Mutating an antibody Fv against a plasmid stabilization protein

The target was a plasmid stabilization protein from Campylobacterota, possibly a single domain of it: MTIEKKPKFLKALTGILLYISKDKKSAAIDFENELNRKIEDLVHFPLKYRSSYYFEDGAYRDMIYNGYTIIYKVEKEKILILEIFKWQNK

The starting Fv, numbered sequentially along each chain: VH: EVKLVESGGGLVQPGGSLKLSCATSGFKVSENFMYWVRQNSEKRLEWVAFISLGGGTTFYADIVKGRFTISRDNAKNTLYLQMSRLKSEDTAMYYCTRVDIDKDRPPGAAGQLDDWGQGTLVTVSA VL: DIQMTQTTSSLSASLGDRVTISCRASQDISNYLNWYQQKPDGTVKLLIFYASSLQSGVPSRFSGSGSGTDYSLTISNLEQEDIATYFCQQDQAFPYTFGGGTKLEIL

In silico complex, binder last:
């Protein structure tokens, strides 16, 4: 089982990392490293997180990390990382 | 002063491999978004590969996916592009580029290629 | 993928002129549009980012405008050093894509 990060997720992630790095570059690096660790762990526990609030299909899941929501989809041989955004849209 | 200096280009046969290097100074490669961009013989610019601040996120243009690998050595402050199974369509000038994360910019504006190297030429010819 | 089109491939003008180079995106890119200058020796530098913001160190005779799908680079008071090819590029979505370039020659 493999991880595939989709373009929409990557675009949003780069914006978030730029935002965090304006205060502390090390905080942005730590954010990305820990997020990647949590994403890689999905290979072992693909259904670890709740079914997505935004989709009715149970293959879609929501990971919450540092106030961000990461939407991913579990497929037979891969996990698609679809989006990342602020949960409370402030 | 920011500098990016590419090397490792040359003439290679189809199916061959090359490893490009980009020696950087004036910034830490580990604290910036880094890209490879190429310009083909028709003068079209194409994005090739991306590596994030922490190095844990990479992304590739579809036409090079599975054949090219972007990487870096933080201690040497150097970016790399490992190219394998080269095709004639990969013939291009390859530029190393940087997004300056210290620049004030609108949210989500992460593809502004602030600094470019001089390029290194890769020619894939039978 | 978002297609970027520069319909004018080359343009001639005189010293002191004002020229405008156009760029069109295949979909709304919300001002995530950058302009680059490539000198004849191959040297590339960023001129304009986010449609209209001037990069540090770039002369104020360069300006950018537009929105949605239609964007422009304007060069006023052309100087000899402005001989170059100008590329637009979107950074709204991966893959970041470039226009085909507009070569500017000075008569």
């Amino acid at each position: 089982m493999t991880i595939e990060k989709k373009p929409k997720f990557l675009k949003a992630l780069t914006g978030i990392l730029l935002y965090i790095s304006k205060d502390k570059k090390s905080a942005a690096i730590d954010f990305e490293n820990e997020l990647n660790r949590k994403i890689e762990d999905l290979v072992h526990f693909p259904l670890k997180y709740r079914s997505s609030y935004y989709f009715e299909d149970g293959a879609y899941r929501d990971m919450i990390y540092n106030g961000y929501t990461i939407i991913y989809k579990v497929e037979k041989e891969k996990i698609l990382i679809l989006e990342i955004f602020k949960w409370q849209n402030k | 002063e920011v500098k990016l200096v590419e090397s490792g280009g040359g003439l290679v046969q189809p199916g061959g491999s090359l490893k490009l290097s980009c020696a950087t100074s004036g910034f830490k490669v580990s604290e910036n978004f880094m890209y490879w961009v190429r310009q083909n013989s028709e003068k079209r610019l194409e994005w090739v590969a991306f590596i994030s601040l922490g190095g844990g996120t990479t992304f590739y243009a579809d036409i090079v996916k599975g054949r090219f690998t972007i990487s870096r050595d933080n201690a040497k402050n150097t970016l790399y592009l490992q190219m394998s199974r080269l095709k004639s369509e990969d013939t291009a000038m390859y530029y190393c580029t940087r997004v300056d994360i210290d620049k004030d910019r609108p949210p989500g504006a992460a593809g502004q290629l602030d600094d470019w190297g001089q390029g290194t030429l890769v020619t894939v010819s039978a | 993928d978002i297609q970027m089109t520069q319909t004018t491939s080359s343009l001639s003008a005189s010293l002191g002129d004002r020229v405008t180079i156009s760029c069109r995106a295949s979909q709304d890119i919300s001002n995530y549009l950058n302009w680059y200058q490539q000198k004849p020796d191959g040297t590339v530098k960023l001129l304009i980012f986010y449609a209209s913001s001037l990069q540090s160190g770039v002369p104020s005779r360069f300006s950018g405008s537009g929105s949605g799908t239609d964007y422009s680079l304007t060069i006023s008071n052309l100087e000899q050093e402005d001989i170059a090819t100008y590329f637009c590029q979107q950074d709204q979505a991966f893959p970041y894509t470039f226009g085909g370039g507009t070569k500017l020659e000075i008569l």

All structures and outcomes here were predicted by a model, not measured in an experiment.

The first design combined H:G55->S and H:T57->H in CDR-H2 with H:D102->I in CDR-H3 (H: and L: mark the heavy and light chains; target residues have no prefix). H:G55 had grazed E32, H:T57 had hydrogen-bonded to it, and H:D102 had formed a salt bridge with K25. Introducing the three gave a predicted decline in binding. The serine bonded to N33 and the histidine to K5 and N36, but neighbouring backbone bonds broke and the isoleucine could only rest against K25. Losing that charge pair may have outweighed the additions.

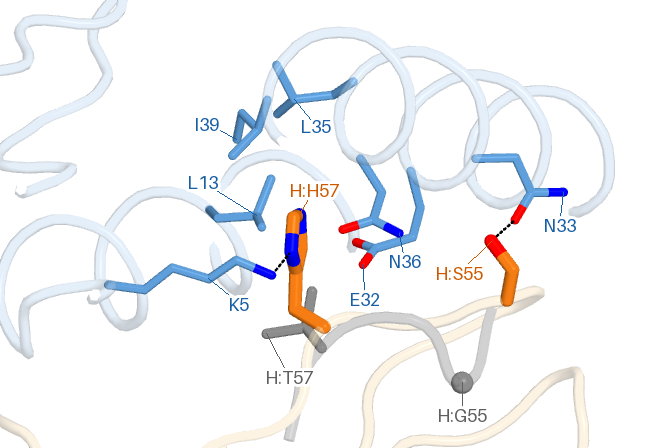
H:T57->H and H:G55->S near target K5, E32, N33 and N36, with old side chains gray, new ones orange and target residues blue. In every panel, a dashed line is a polar contact in that particular model; the description keeps to bonds found in a majority of the models.

Design 2 returned to the starting Fv, still the incumbent, for H:G108->L in CDR-H3, where the glycine backbone had bonded to K11. The predicted effect was weaker binding. The variant could not be placed reliably on the target, so contacts offered no explanation; a branched, greasy side chain may have suited this loop position poorly.

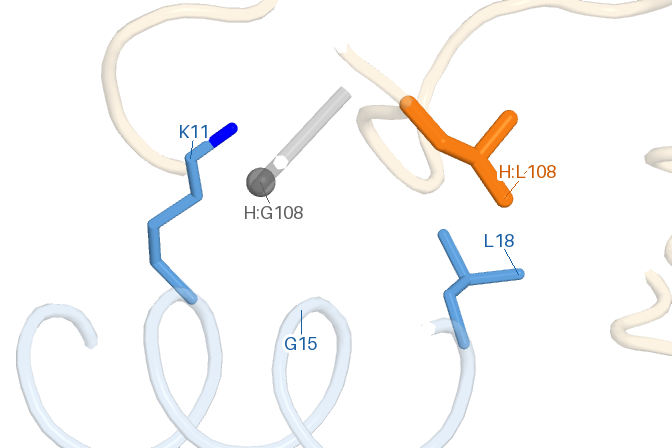
H:G108->L, laid onto the earlier pose, beside target K11, G15 and L18.

Design 3 made H:F33->I, H:G56->I and L:F94->W. H:F33 in CDR-H1 had lain against T14, L17 and L18, the H:G56 backbone had bonded to K5 and N36, and L:F94 in CDR-L3 had covered P7, L10 and K11. The set had little effect on predicted binding and was not kept. H:I33 retained only L18 and the tryptophan let go of P7, while H:I56 settled against E32, N33 and N36. Gains and losses perhaps cancelled.

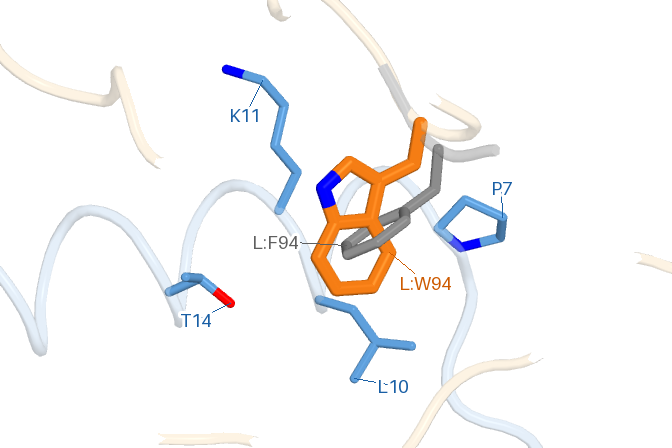
L:F94->W beside target P7, L10, K11 and T14.

Design 4 paired H:S52->T with H:L53->F in CDR-H2. The serine had hydrogen-bonded to E32 and the leucine had touched A28. This variant was predicted to engage the target more strongly, and it became the incumbent. The threonine kept the bond and added packing on L17 and E32, while the phenylalanine spread across L17, A28 and I29. Fuller burial of this nonpolar helical surface was the probable reason.

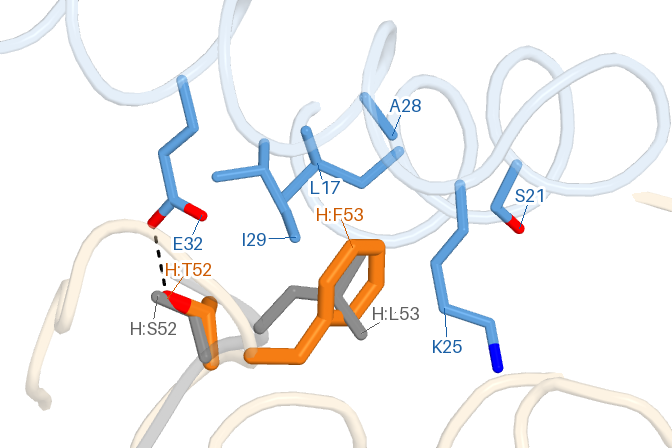
H:L53->F and H:S52->T among target L17, A28, I29 and E32.

Design 5 combined the reversion H:T52->S with H:G55->K. The threonine had contacted L17 and E32, and the glycine backbone now bonded to E32. These brought no real shift in computed binding, and the incumbent stayed. The serine kept its bond to E32, and the lysine made backbone bonds to N33 and N36. Unless the lysine was compensating, this suggested that H:F53 had supplied most of the previous gain.

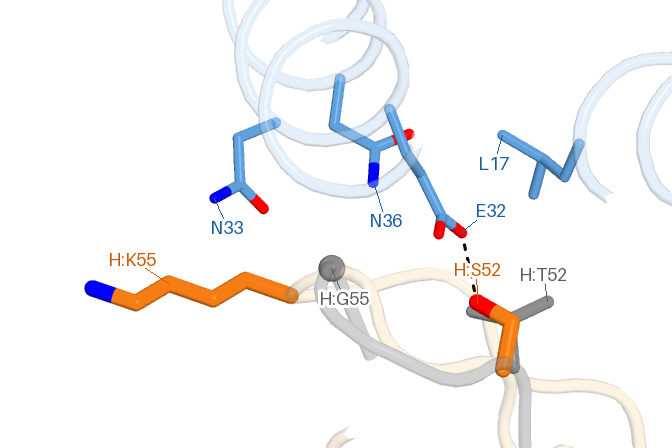
H:T52->S and H:G55->K near target L17, E32, N33 and N36.

Design 6 tried H:F50->L and H:T57->H. The phenylalanine had rested on T14; the threonine had touched L13 and bonded to E32 and N36. The computed effect was much weaker binding. The leucine made no lasting contact, and the histidine kept the bonds to E32 but not to N36. The smaller residue at H:50 may have left a gap, although the histidine had now appeared in two designs predicted to be weaker.

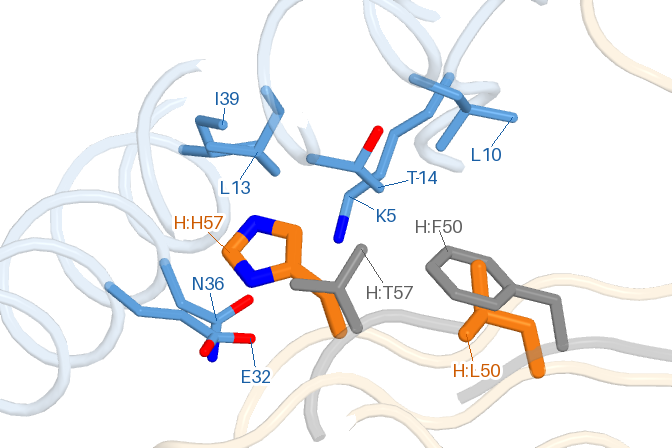
H:T57->H and H:F50->L near target L13, T14, E32 and N36.

Design 7 made only H:G108->Q, replacing the glycine whose backbone bonded to K11. It improved predicted binding and was carried forward. The glutamine gave up that bond but lay against L18, and H:A110 regained a contact with T14 lost in design 4. Unlike leucine, glutamine has a flexible stem and a polar tip, which plausibly let it cover L18 while remaining comfortable in water.

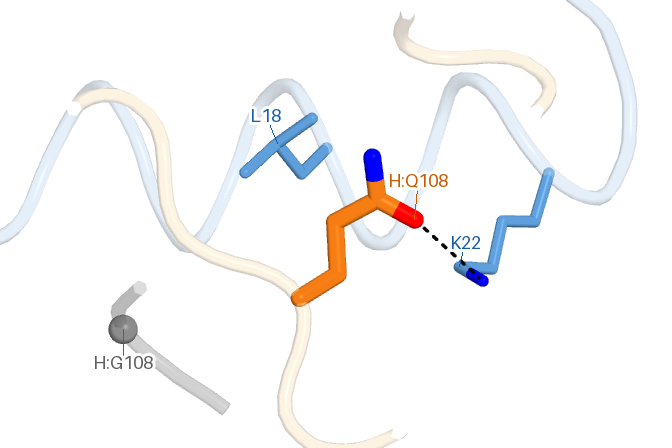
H:G108->Q beside target L18 and K22, with the old binder laid onto the new pose.

Design 8 made L:D91->Q in CDR-L3, where the aspartate had a backbone hydrogen bond with K11. In the model, the variant engaged the target about as strongly as the incumbent, which stayed. The glutamine only brushed K11, but neighbouring L:Q92 picked up a backbone bond to it. The loop apparently had another way to hold this lysine without the acid.

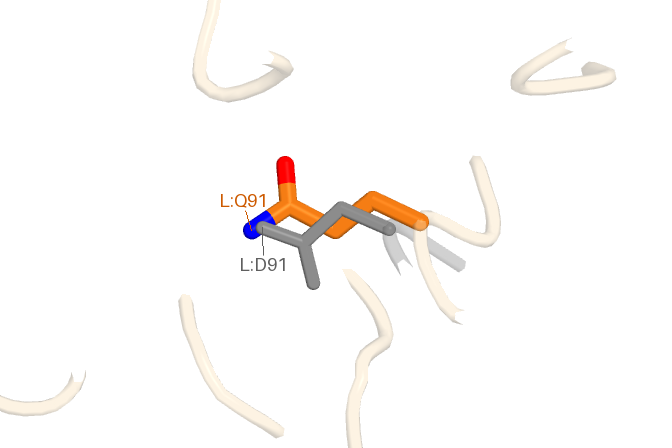
L:D91->Q, with no target residue close enough to be drawn.

Design 9 made H:A110->Y in CDR-H3, where the alanine sat against T14. Introducing the tyrosine produced a decline in predicted binding. The ring reached K11, T14, G15 and L18, but H:F33 lost L17 and H:I101 lost K25. Its bulk probably shifted neighbours that had already fitted well, so a broader footprint did not pay.

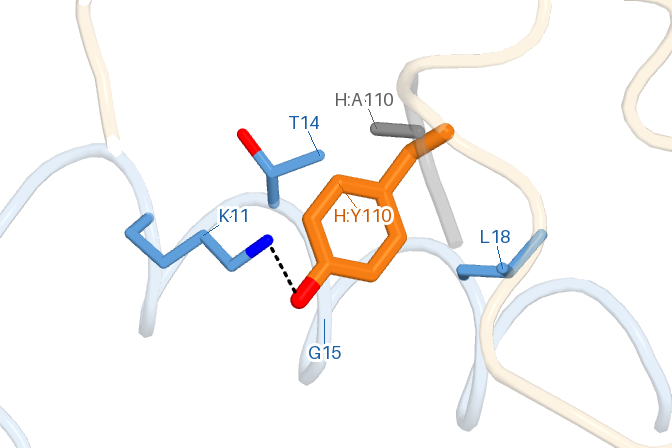
H:A110->Y against target K11, T14, G15 and L18.

Design 10 made H:Q108->H, replacing the glutamine that lay on L18. The modelled effect was that binding got weaker. The histidine found no stable contact with the target. Polarity alone seemed insufficient here, perhaps because a short, rigid ring could not follow the glutamine's path to L18.

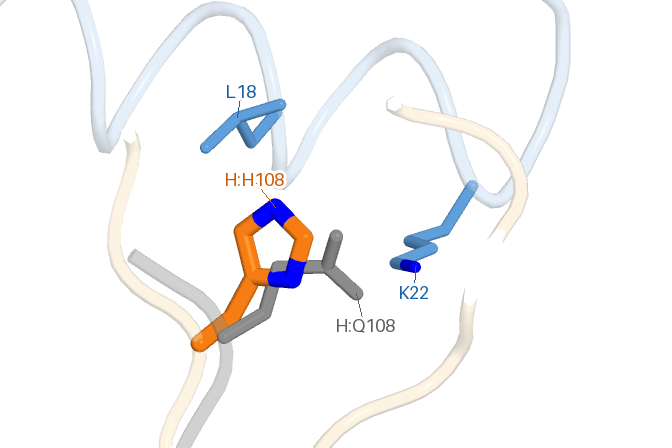
H:Q108->H near target L18 and K22.

Design 11 combined H:G55->Q with the reversion H:Q108->G. H:G55 had bonded to E32 through its backbone, and H:Q108 had covered L18. The pair weakened predicted binding. H:Q55 turned to N33, and the restored glycine recovered its bond to K11, but the L18 contact went, as did that of H:A110 with T14. This mirrored design 7, making the reversion the likelier cause.

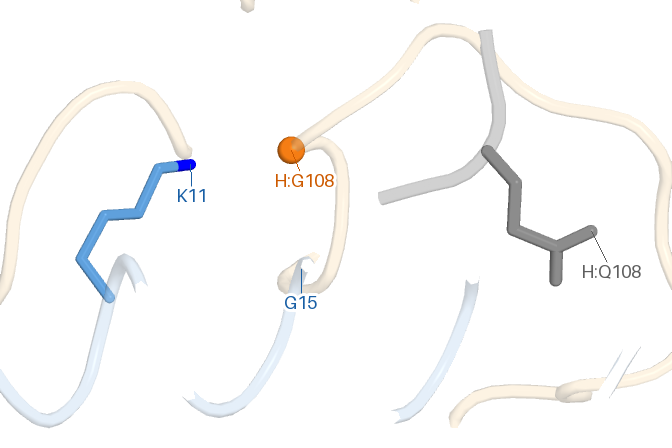
H:Q108->G near target K11 and G15, with the old binder laid onto the new pose.

Design 12 made H:T52->I, H:A109->T and L:F94->I. H:T52 had touched L17 and bonded to E32, H:A109 had skimmed K11 and L18, and L:F94 had covered P7, L10, K11 and T14. The variant was predicted to engage the target more strongly and became the incumbent. H:I52 traded the hydrogen bond for packing on E32, H:T109 stayed peripheral, and L:I94 kept all but T14. Elsewhere H:E31 reached I29 and H:F53 reached E32, while H:F33 left L17 and H:F50 left T14. The interface seemed to have settled slightly differently, and no single mutation could be credited.

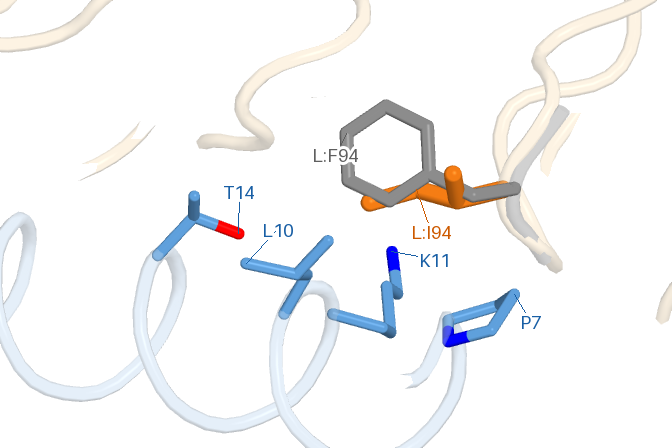
L:F94->I beside target P7, L10, K11 and T14.

Design 13 tried H:F33->P, H:G54->S and L:Y96->P. H:F33 had packed against T14 and L18, H:G54 had no regular partner, and L:Y96 in CDR-L3 had leaned on K11. Introducing these gave a steep decline in predicted binding. The serine bonded to E32 and N33, but neither proline held the target, and H:F53 slipped off A28 and E32. Removing two aromatic rings and constraining the backbone probably cost far more than the serine returned.

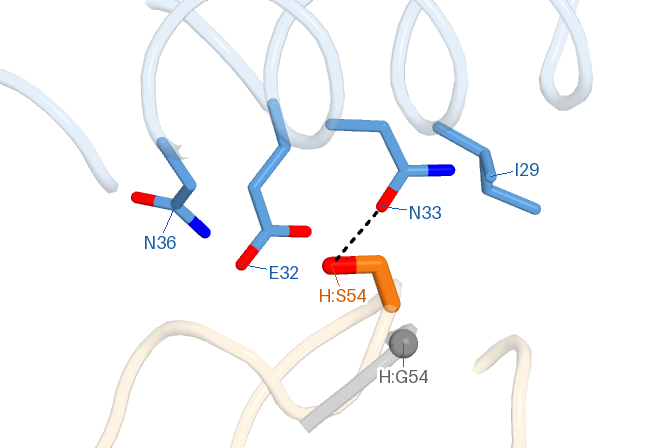
H:G54->S near target I29, E32, N33 and N36.

Design 14 made H:F53->Y, H:I101->P and H:D104->Q. H:F53 had covered L17, A28, I29 and E32; in CDR-H3, H:I101 had packed on L18 and K25, and H:D104 had just reached K22. The predicted effect was weaker binding. The tyrosine kept most of the ring's contacts and bonded to S21, but the proline only grazed the target and the glutamine made no lasting contact. The missing isoleucine packing was a plausible cause.

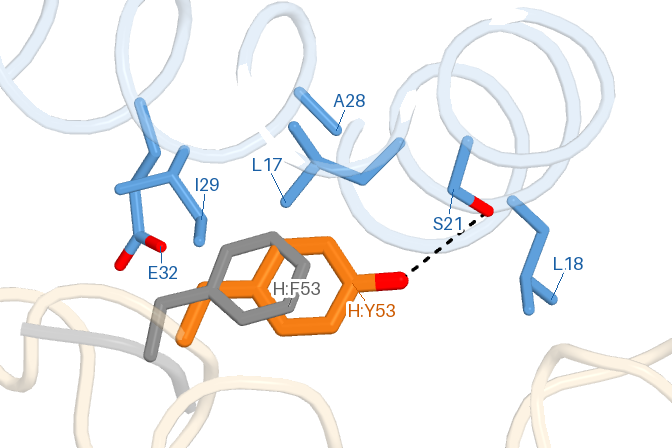
H:F53->Y among target L17, S21, A28, I29 and E32.

Design 15 combined H:I52->S, H:Q108->D and L:I94->F. The outgoing residues had packed, respectively, on E32, on L18, and on P7, L10 and K11. Together the mutations weakened computed binding. The serine bonded to E32, the phenylalanine took over the same partners, and the aspartate kept L18 while forming a salt bridge with K22. H:E31 lost I29 and H:F53 lost E32, but other contacts returned, leaving the decline without a clear structural explanation.

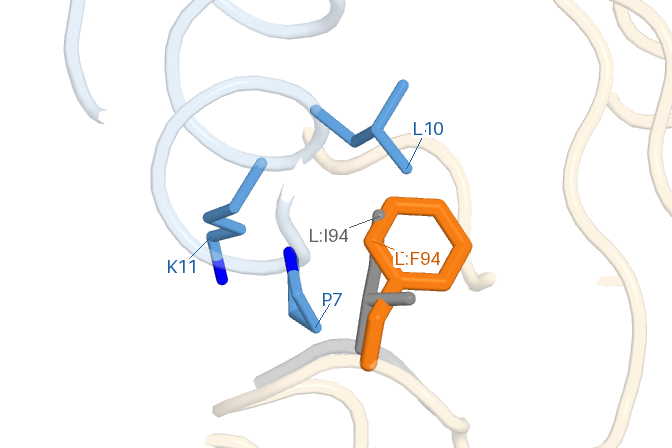
L:I94->F beside target P7, L10 and K11.

Design 16 made H:E31->Q and H:T109->Y. The CDR-H1 glutamate had formed a salt bridge with K25 and touched I29, while the threonine had skimmed K11 and L18. This variant was predicted to engage the target far less strongly than the incumbent. The glutamine still touched K25 but could not pair with its charge, the tyrosine hardly reached L18, and H:Q108 came off L18. The lost salt bridge and a disturbed CDR-H3 could both have contributed.

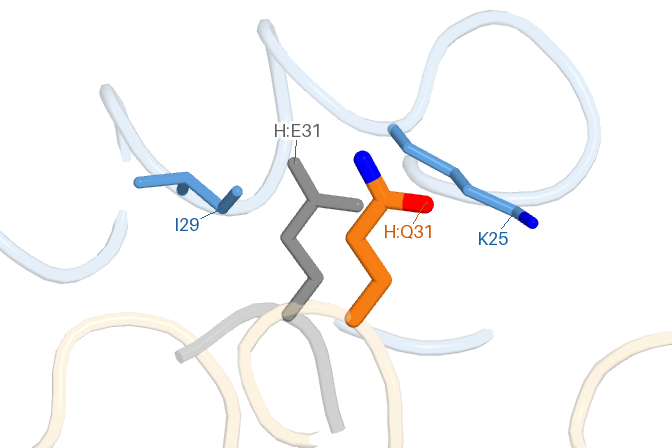
H:E31->Q beside target K25 and I29.

Design 17 tried H:G54->N, H:D104->I and L:Y96->R. H:G54 had been free of steady contacts, H:D104 had grazed K22, and L:Y96 had rested on K11. Introducing them brought a large drop in predicted binding. The asparagine and arginine only skimmed the target, and the isoleucine moved onto L18 as H:Q108 left it. Putting a positive charge near K11 while removing a negative one near K22 was probably unfavourable.

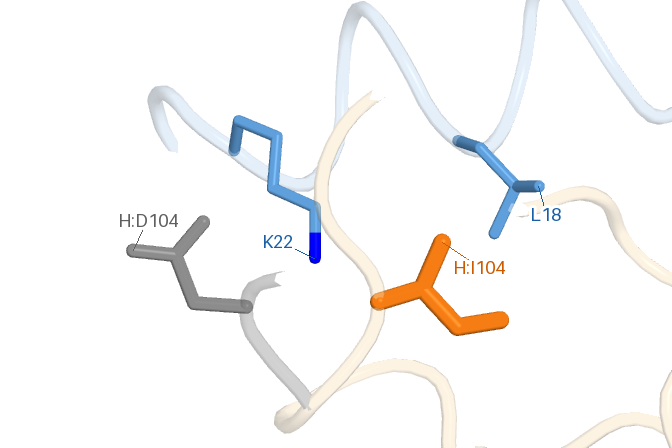
H:D104->I near target L18 and K22, with the old binder laid onto the new pose.

Design 18 paired H:I52->S with L:Q92->K. The isoleucine had packed on E32, and the CDR-L3 glutamine had only brushed K11. Binding was predicted to get neither stronger nor weaker, so the incumbent stayed. The serine bonded to E32 and the lysine remained marginal. H:52 thus appeared tolerant, which pointed to the other mutations in design 15 as the source of its decline.

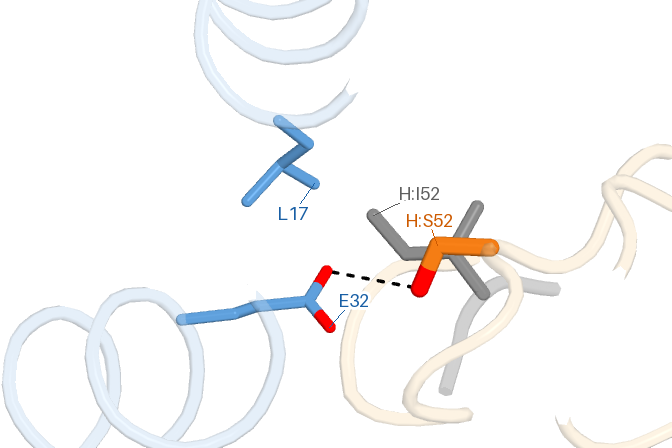
H:I52->S beside target L17 and E32.

Design 12 was the best overall, predicted to bind far better than the starting Fv and with a confidently modelled interface. It carried H:S52->I, H:L53->F, H:G108->Q, H:A109->T and L:F94->I.

The final sequence: VH: EVKLVESGGGLVQPGGSLKLSCATSGFKVSENFMYWVRQNSEKRLEWVAFIIFGGGTTFYADIVKGRFTISRDNAKNTLYLQMSRLKSEDTAMYYCTRVDIDKDRPPQTAGQLDDWGQGTLVTVSA VL: DIQMTQTTSSLSASLGDRVTISCRASQDISNYLNWYQQKPDGTVKLLIFYASSLQSGVPSRFSGSGSGTDYSLTISNLEQEDIATYFCQQDQAIPYTFGGGTKLEIL

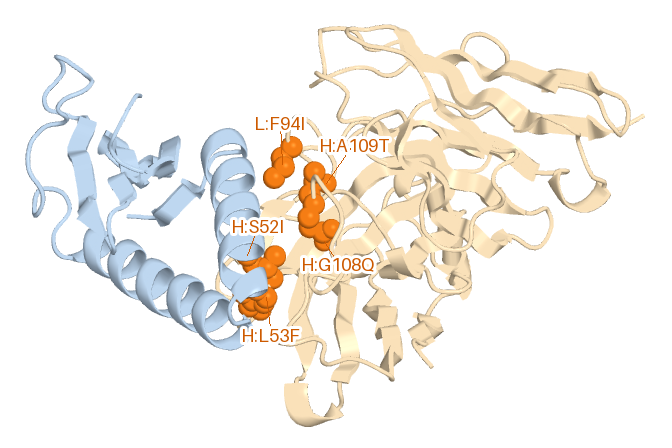
The whole final complex, with the target pale blue, the binder pale orange and side chains that differ from the start as orange spheres.

The predictions favored a binder that covered the nonpolar surface of the target's helices and complemented the charges beside it. That meant an aromatic ring at H:53 over L17, A28 and I29, H:F33 and H:I101 against L18, and H:F50, H:F59 and L:I94 around P7 and L10. Among polar partners, they favored the acids H:E31 and H:D102 at K25 and the hydroxyl of H:T57 at E32 and N36, with L:Y96 resting on K11, although these preferences came from combined mutations.

The clearest evidence came from single mutations in CDR-H3: H:108 did best with a flexible, neutral glutamine on L18 rather than glycine, leucine or histidine, and H:110 did better with a small alanine against T14 than with tyrosine. H:52 and L:91 appeared more forgiving. The predictions argued against crowding CDR-H3 with rings, replacing packing residues with proline, removing the acids at K25, or swapping L:Y96 for a positive charge. New contacts often failed to help when established ones were lost along the way.